Designing a minibinder against an excisionase-family DNA binding domain

The binder covered a helical face of the target, where charged and hydrophobic side chains lay close together, along with nearby strand and loop residues and a phenylalanine-bearing stretch near the C-terminus. The target was an excisionase-family DNA binding domain-containing protein from Clostridium frigidicarnis, and the binder was a helical miniprotein of 72 residues. Every structure and binding effect described here was computed rather than measured.

Target sequence: MELQANRIYTVEETAEILSIRRETLLKLIYAKNLEASKLGRLWRIRGSNIDRFLDNTSNINKDDNNEKKSNVECEFDFNS

Starting binder: SLHMSRRNRRFLRRIKPFIKRIARRHGRRKAIHIIELIAISPNPDEAQDAAADLLDDYGERDDFEAFIRRLQ

Predicted complex (target, then binder):
Amino acid sequence: MELQANRIYTVEETAEILSIRRETLLKLIYAKNLEASKLGRLWRIRGSNIDRFLDNTSNINKDDNNEKKSNVECEFDFNS
Amino acid sequence: SLHMSRRNRRFLRRIKPFIKRIARRHGRRKAIHIIELIAISPNPDEAQDAAADLLDDYGERDDFEAFIRRLQ
Repeated sequence: MELQANRIYTVEETAEILSIRRETLLKLIYAKNLEASKLGRLWRIRGSNIDRFLDNTSNINKDDNNEKKSNVECEFDFNS
Repeated sequence: SLHMSRRNRRFLRRIKPFIKRIARRHGRRKAIHIIELIAISPNPDEAQDAAADLLDDYGERDDFEAFIRRLQ
């Protein structure tokens, strides 16, 4: 699917464009790493925001080492 | 240890019985995904929206919203 800067995309379409799972995309949106607008229960993602996201996460322009938390080691007790 | 705001931690604690239901019905990995969304959300209102969005994928949105209403 070719990305068009002026077009509005759904979560399903954006996940497909970025080749990531829906839960990963939702994390990007709620962490404010990907700009999006919510209309009711539907997320609307402008193509230019997807382009900017890809530019900002490019390893060519990345600044310093920023160690990301790769796994939330959960103290959540499923048995209590 | 889970790194999240005090308010989001309190919210997670209040919905713990529902998270345990998700783990039982759908597996721990899916419950952890909900917890991760809560952890990265800026505030409890957005954490609730985020949880609801993902729970919709599991067919659990309506049950979650009903659970939240009962917490008042």

Each candidate carried one substitution and was compared with the current lead, the best design up to that point.

1. Introduced into the starting binder, S41A produced a predicted gain in binding. Binder position 41 lay in the loop after helix 2, and serine and alanine alike only grazed target Y30, so the contacts did not explain the gain. Removing a hydroxyl beside an aromatic ring may have made the spot less costly to shield from water. This candidate became the current lead.

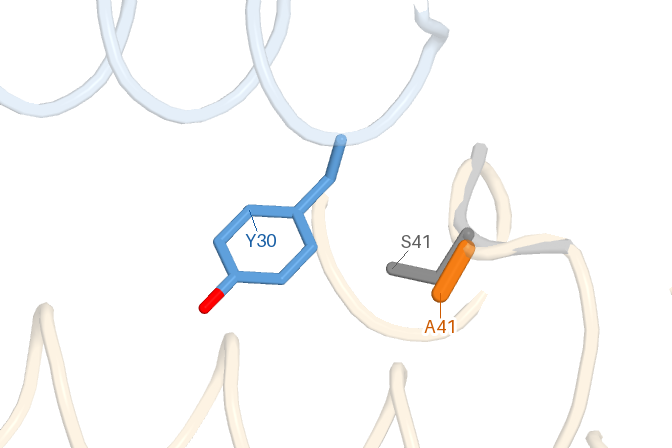
S41A beside target Y30, with the old side chain in gray, the new one in orange and target residues in blue. Only one of the repeated predictions is pictured each time, with dashes for its possible hydrogen bonds; the text counts only contacts that most of the models share.

2. Under the E36R variant, the modelled interaction was strongly disfavoured. The glutamate, in binder helix 2, had packed against target K27 and formed a salt bridge with it. With arginine there, the binder could not be placed with confidence. Reversing the charge presumably replaced attraction to the lysine with repulsion, and the glutamate was kept.

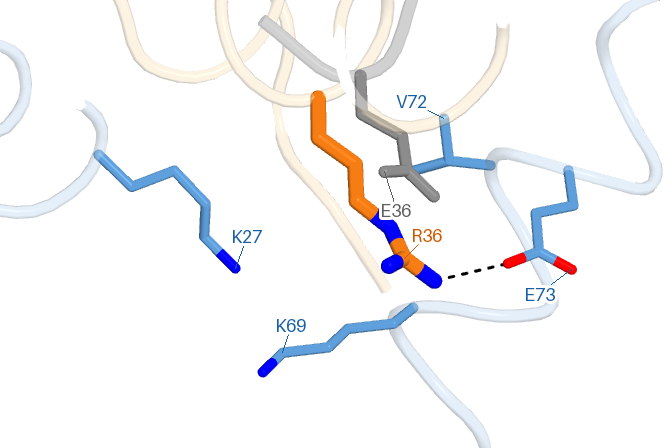
E36R with target K27, K69, V72 and E73.

3. With I35E present, the binder's predicted hold on the target stayed about the same. The isoleucine in helix 2 had rested against target C74 and F76, whereas the glutamate found no lasting partner. The pose shifted: binder L12 and K16 lost their packing on target F76, and K16 lost its hydrogen bond to target S80. That so much could change at little cost suggested that these contacts contributed only modestly. The current lead was unchanged.

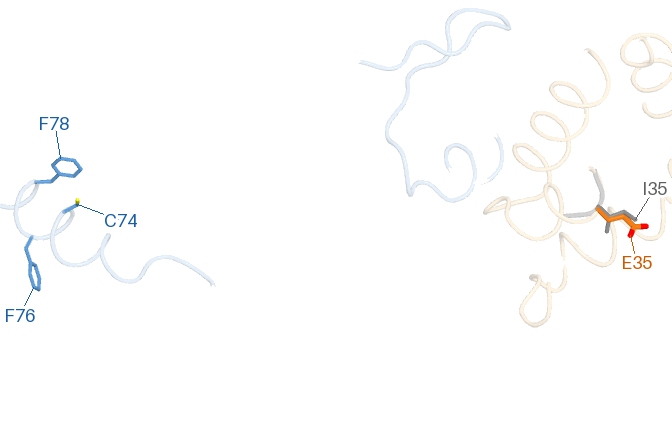
I35E with target C74, F76 and F78.

4. The computed interface for E46A was worse than that of the current lead. In binder helix 3, E46 had formed a salt bridge with K32 in a target loop. Alanine, short and uncharged, could only brush target Y30. The lost charge pair was the likely cause, and the substitution was dropped.

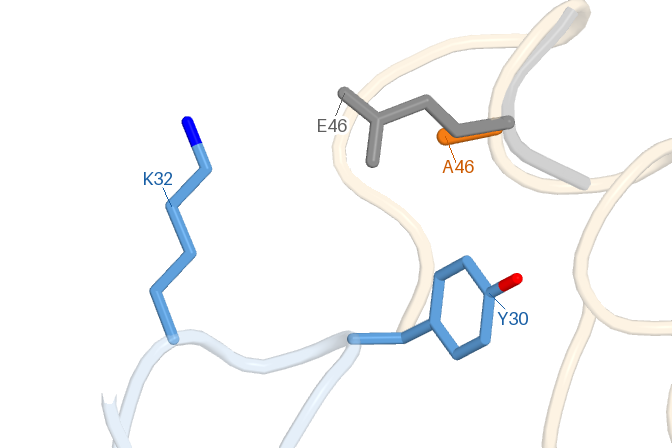
E46A with target Y30 and K32.

5. When E65D was made, predicted binding stayed roughly where it was. The glutamate in binder helix 4 had formed a salt bridge with target R41. Aspartate kept the charge but, being one methylene shorter, made only marginal contact with the arginine. A close pairing therefore seemed unnecessary here, although the candidate offered no reason to replace the current lead.

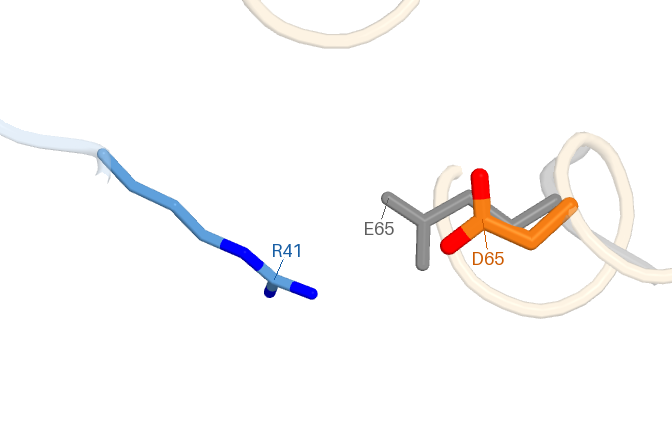
E65D with target R41.

6. Introduced into the current lead, E36L produced a large predicted loss in binding. Leucine could in principle have packed along the hydrocarbon part of target K27, as the helix 2 glutamate had, but it could not form the salt bridge, and no reliable pose emerged. Since a neutral side chain fared badly just as a positive one had, repulsion alone could not account for both results. The position appeared to need the negative charge itself, and E36 stayed.

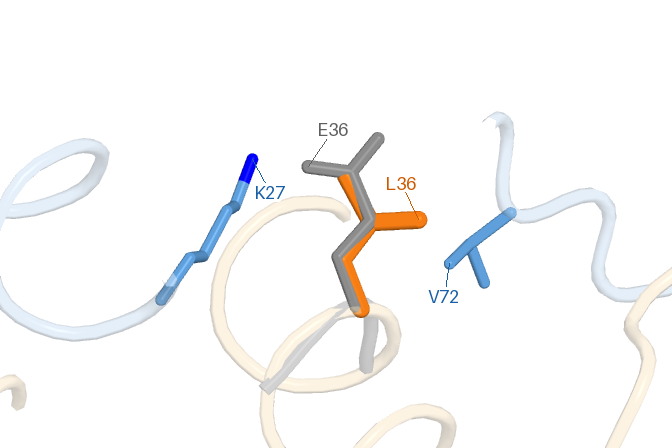
E36L laid onto the earlier design's pose, with target K27 and V72.

7. Under the D62N variant, the modelled interaction was essentially unaffected. Binder D62, in helix 4, lay at the fringe of the interface and scarcely reached target R41, as did the asparagine that replaced it. Exchanging a carboxylate for an amide of similar size probably mattered little because there was no salt bridge to lose. The substitution was not adopted.

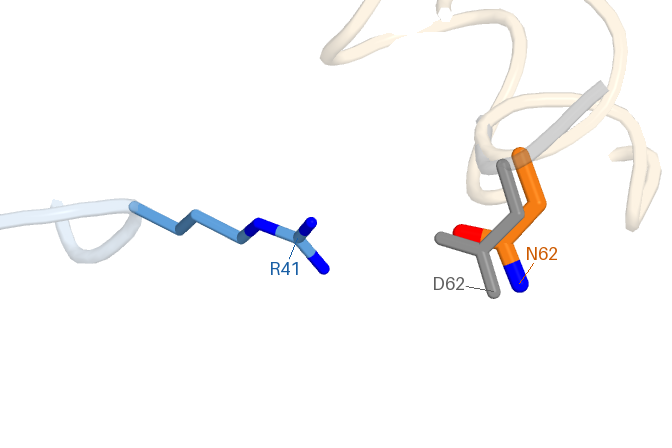
D62N with target R41.

8. With I19F present, the binder's predicted hold loosened sharply. The isoleucine in helix 1 had packed against target F76, but the phenylalanine kept no consistent contact with the target. Both side chains are hydrophobic, so size or shape was the likelier problem: the rigid ring may not have fitted, or may have disturbed the packing of the binder's own helices. Isoleucine was retained.

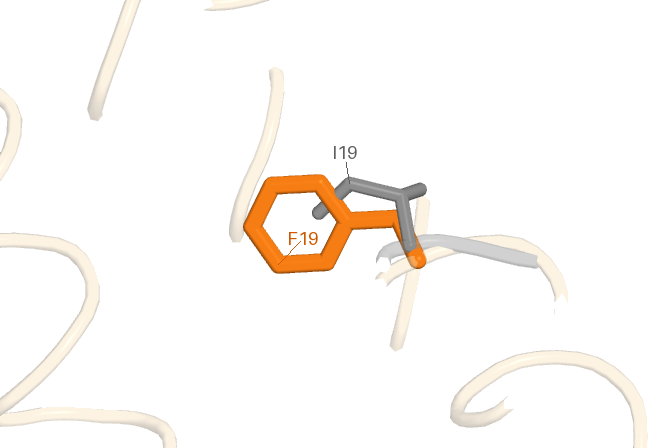
I19F, with the old binder laid onto the new pose and no target residue close enough to be drawn.

9. The computed interface for R28P fell below that of the current lead. The long arginine side chain in binder helix 2 had lain against target F78, which proline only skimmed. Binder I35 picked up a contact with F78, but this evidently did not compensate. Either the reduced cover over the ring or proline's constraint on the backbone could have been responsible, and the candidate was set aside.

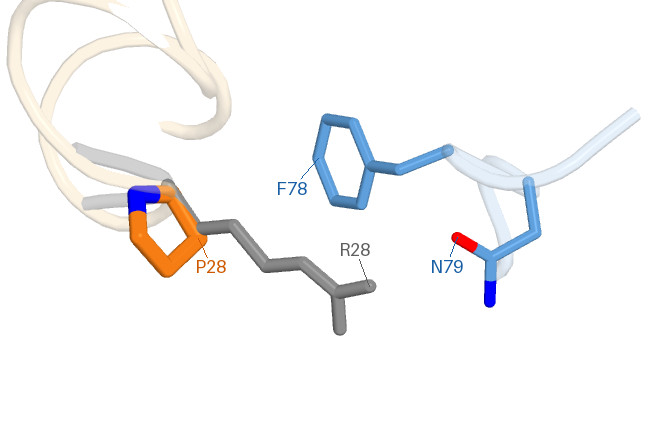
R28P with target F78 and N79.

10. When L37Q was made, predicted binding went down steeply. From binder helix 2, the leucine had packed against L26 and K27 on the target's helical face. The glutamine variant yielded no trustworthy pose. A polar amide is costly to bury without hydrogen-bonding partners, which probably made it a poor match for this hydrophobic spot. The current lead stood.

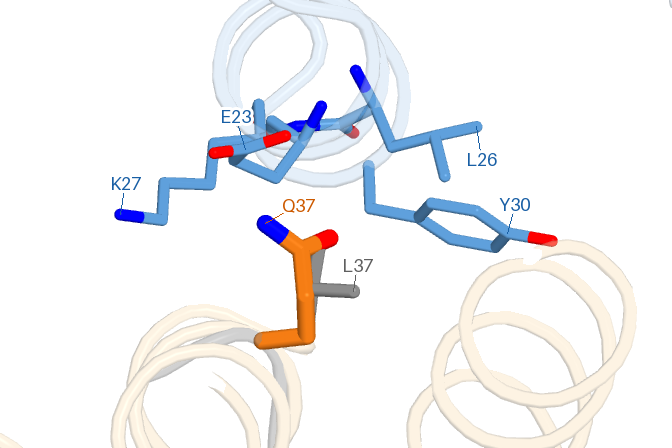
L37Q laid onto the earlier design's pose, with target E23, L26, K27 and Y30.

11. Introduced into the current lead, E65P produced a large loss in modelled binding. The salt bridge from binder helix 4 to target R41 disappeared, and proline made no stable contact in its place. Elsewhere, binder I40 gained packing on target Y30, and the backbone of binder A50 gained a hydrogen bond to the same tyrosine. Because E65D had given up the salt bridge harmlessly, the likelier cause was distortion of helix 4 by proline, which lacks a backbone NH, though complete loss of the charge may have contributed. The substitution was discarded.

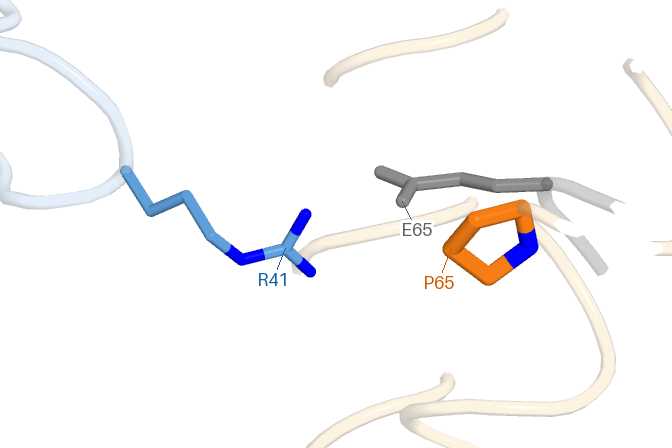
E65P with target R41.

12. Under the I35Y variant, the predicted interaction was little affected. Tyrosine did not maintain the helix 2 isoleucine's packing on target C74 and F76. Binder K16 also lost its hydrogen bond to target S80, and binder K20 lost one to the backbone of that serine. With both an acidic and an aromatic replacement tolerated, position 35 and the bonds to S80 appeared dispensable. The current lead kept its isoleucine.

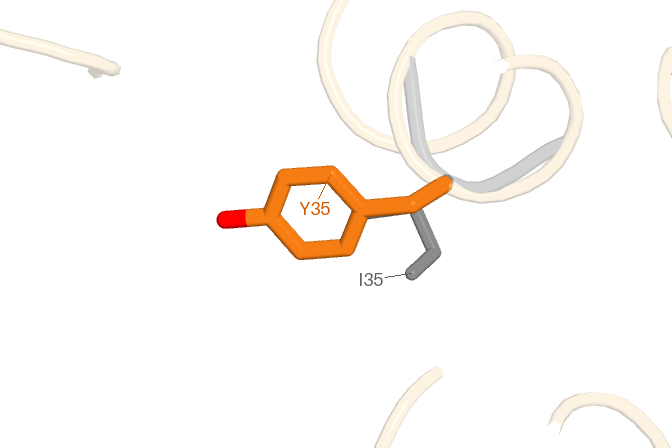
I35Y, with the old binder laid onto the new pose and no target residue close enough to be drawn.

13. With H33N present, the binder's modelled hold remained much as before. The histidine in helix 2 had packed against target E23 and formed a hydrogen bond with it, while the smaller asparagine hardly reached the glutamate. Such a bond may be worth little when water can satisfy both partners instead. The substitution was not carried forward.

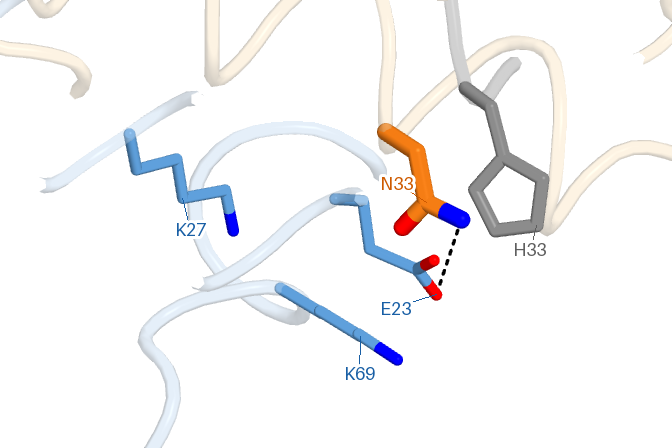
H33N with target E23, K27 and K69.

14. The predicted interface for D57T was poorer than that of the current lead. The aspartate in binder helix 3 had packed against target R22 and formed a salt bridge with it, whereas neutral threonine made only glancing contact. Binder H33 and Y58 gained hydrogen bonds to target K27 and E23, respectively, and binder L37 gained packing on target Y30. These apparently did not make up for the charge pair, and threonine's branched side chain may also have suited the helix poorly. D57 was kept.

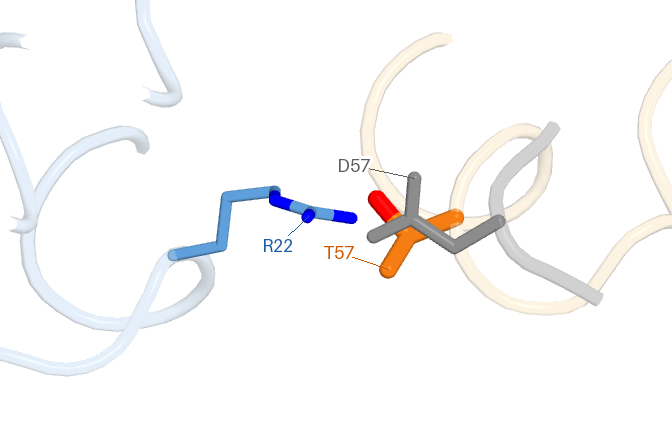
D57T with target R22.

15. When D53N was made, computed binding dropped heavily. This aspartate in binder helix 3 had packed on target L26, formed hydrogen bonds with target Y30 and W43, and made a salt bridge with target K38. The asparagine variant had no dependable pose. Asparagine is nearly the same size, but it removes the charge and turns one accepting oxygen into a donating NH2, so the site most likely required a full carboxylate. The same exchange had been harmless at peripheral position 62; here it was rejected.

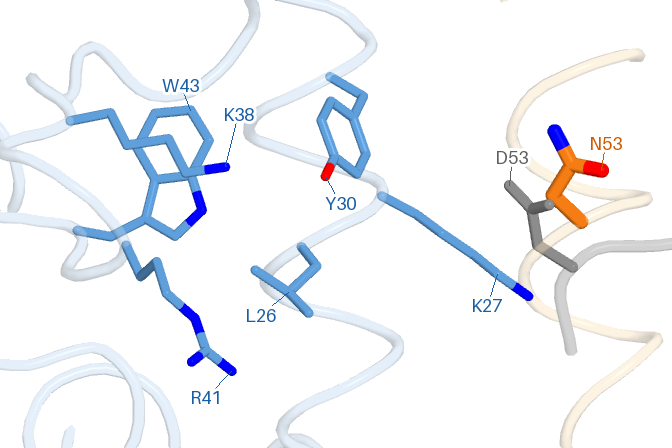
D53N with target L26, K27, Y30, K38, R41 and W43.

16. Introduced into the current lead, I40V produced a predicted gain in binding. Valine, in binder helix 2, packed against target K27 and A31 just as isoleucine had, while binder D53 lost its packing on target L26. These contacts gave no clear reason for the gain, although a side chain smaller by one carbon may have sat more comfortably against the target helix. The candidate, carrying S41A/I40V, became the current lead.

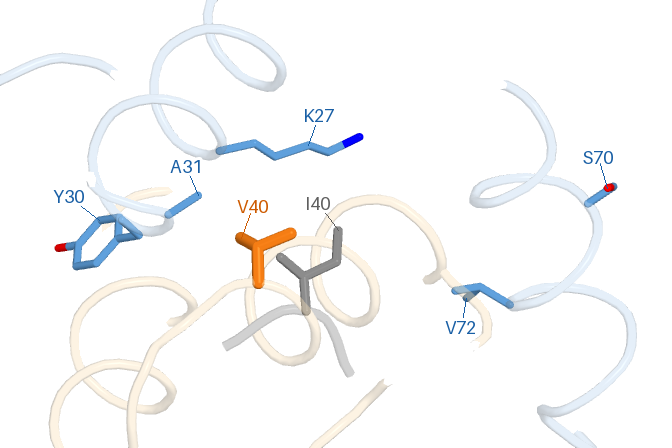
I40V with target K27, Y30, A31, S70 and V72.

17. Under the L37A variant, the modelled interaction was severely disfavoured. The helix 2 leucine had covered target L26 and K27, and with alanine the binder's placement became uncertain. Alanine is nonpolar and favours helices, but was probably too small to fill the space. Together with L37Q, this suggested a need for both bulk and hydrophobicity, and leucine was retained.

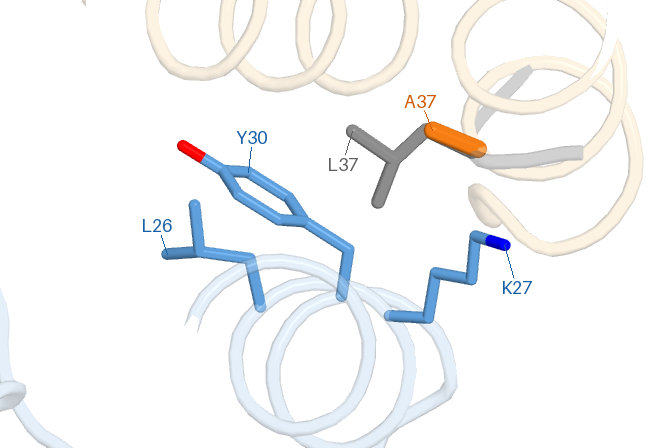
L37A laid onto the earlier design's pose, with target L26, K27 and Y30.

18. With H33N present, this time alongside S41A/I40V, the binder's predicted hold was again about the same. In this background the helix 2 histidine packed against target E23 without the hydrogen bond, and asparagine once more made only faint contact. The repeated result supported the inference that this contact contributed little, and the current lead was unchanged.

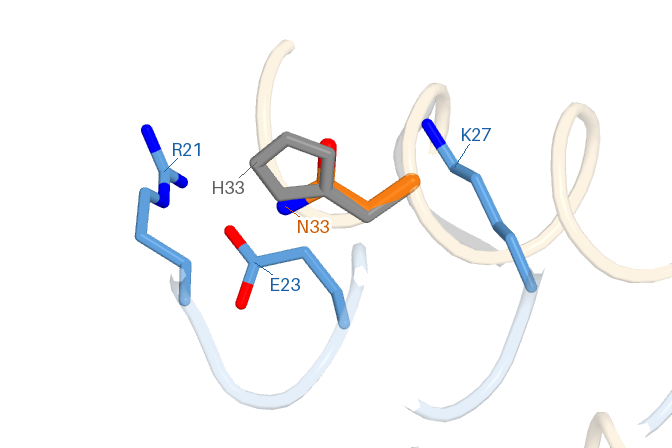
H33N with target R21, E23 and K27.

The best design overall carried S41A/I40V, each of which had improved the prediction when added separately. Its modelled interface was confident, and its predicted binding was far better than that of the starting binder.

Final binder: SLHMSRRNRRFLRRIKPFIKRIARRHGRRKAIHIIELIAVAPNPDEAQDAAADLLDDYGERDDFEAFIRRLQ

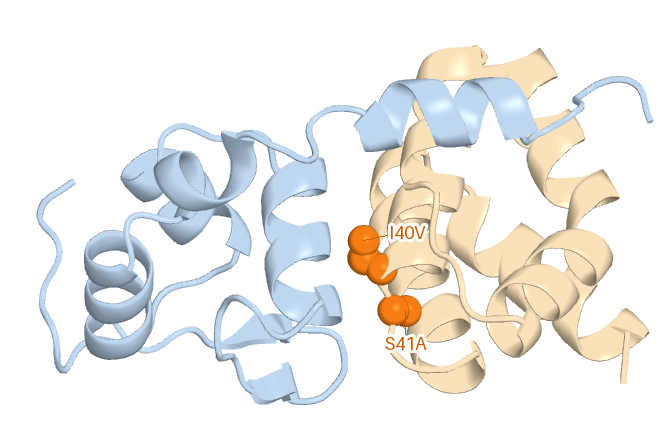
The whole final complex, with the target in pale blue, the binder in pale orange and the side chains that differ from the start as orange spheres.

The predictions favoured a binder that met the target's helical face with a hydrophobic centre flanked by acidic side chains. The centre was binder L37, on target L26 and K27, where neither a polar nor a small replacement was tolerated. The most sensitive acids were binder E36, paired with target K27, and binder D53, engaging target Y30, K38 and W43. Binder E46 and D57 appeared to add support through target K32 and R22. Beside the centre, modest trimming was favoured, with valine at binder position 40 and alanine at 41.

Toward the target's C-terminus, the predictions preferred isoleucine to an aromatic ring at binder position 19, against target F76, and arginine to proline at position 28, against target F78. Binder positions 33, 35 and 62 accepted the replacements tried, and position 65 accepted a shorter acid. The changes to avoid, by these predictions, were neutralising or reversing the four supporting acids, shrinking L37 or making it polar, enlarging I19, and placing proline in the binder's helices.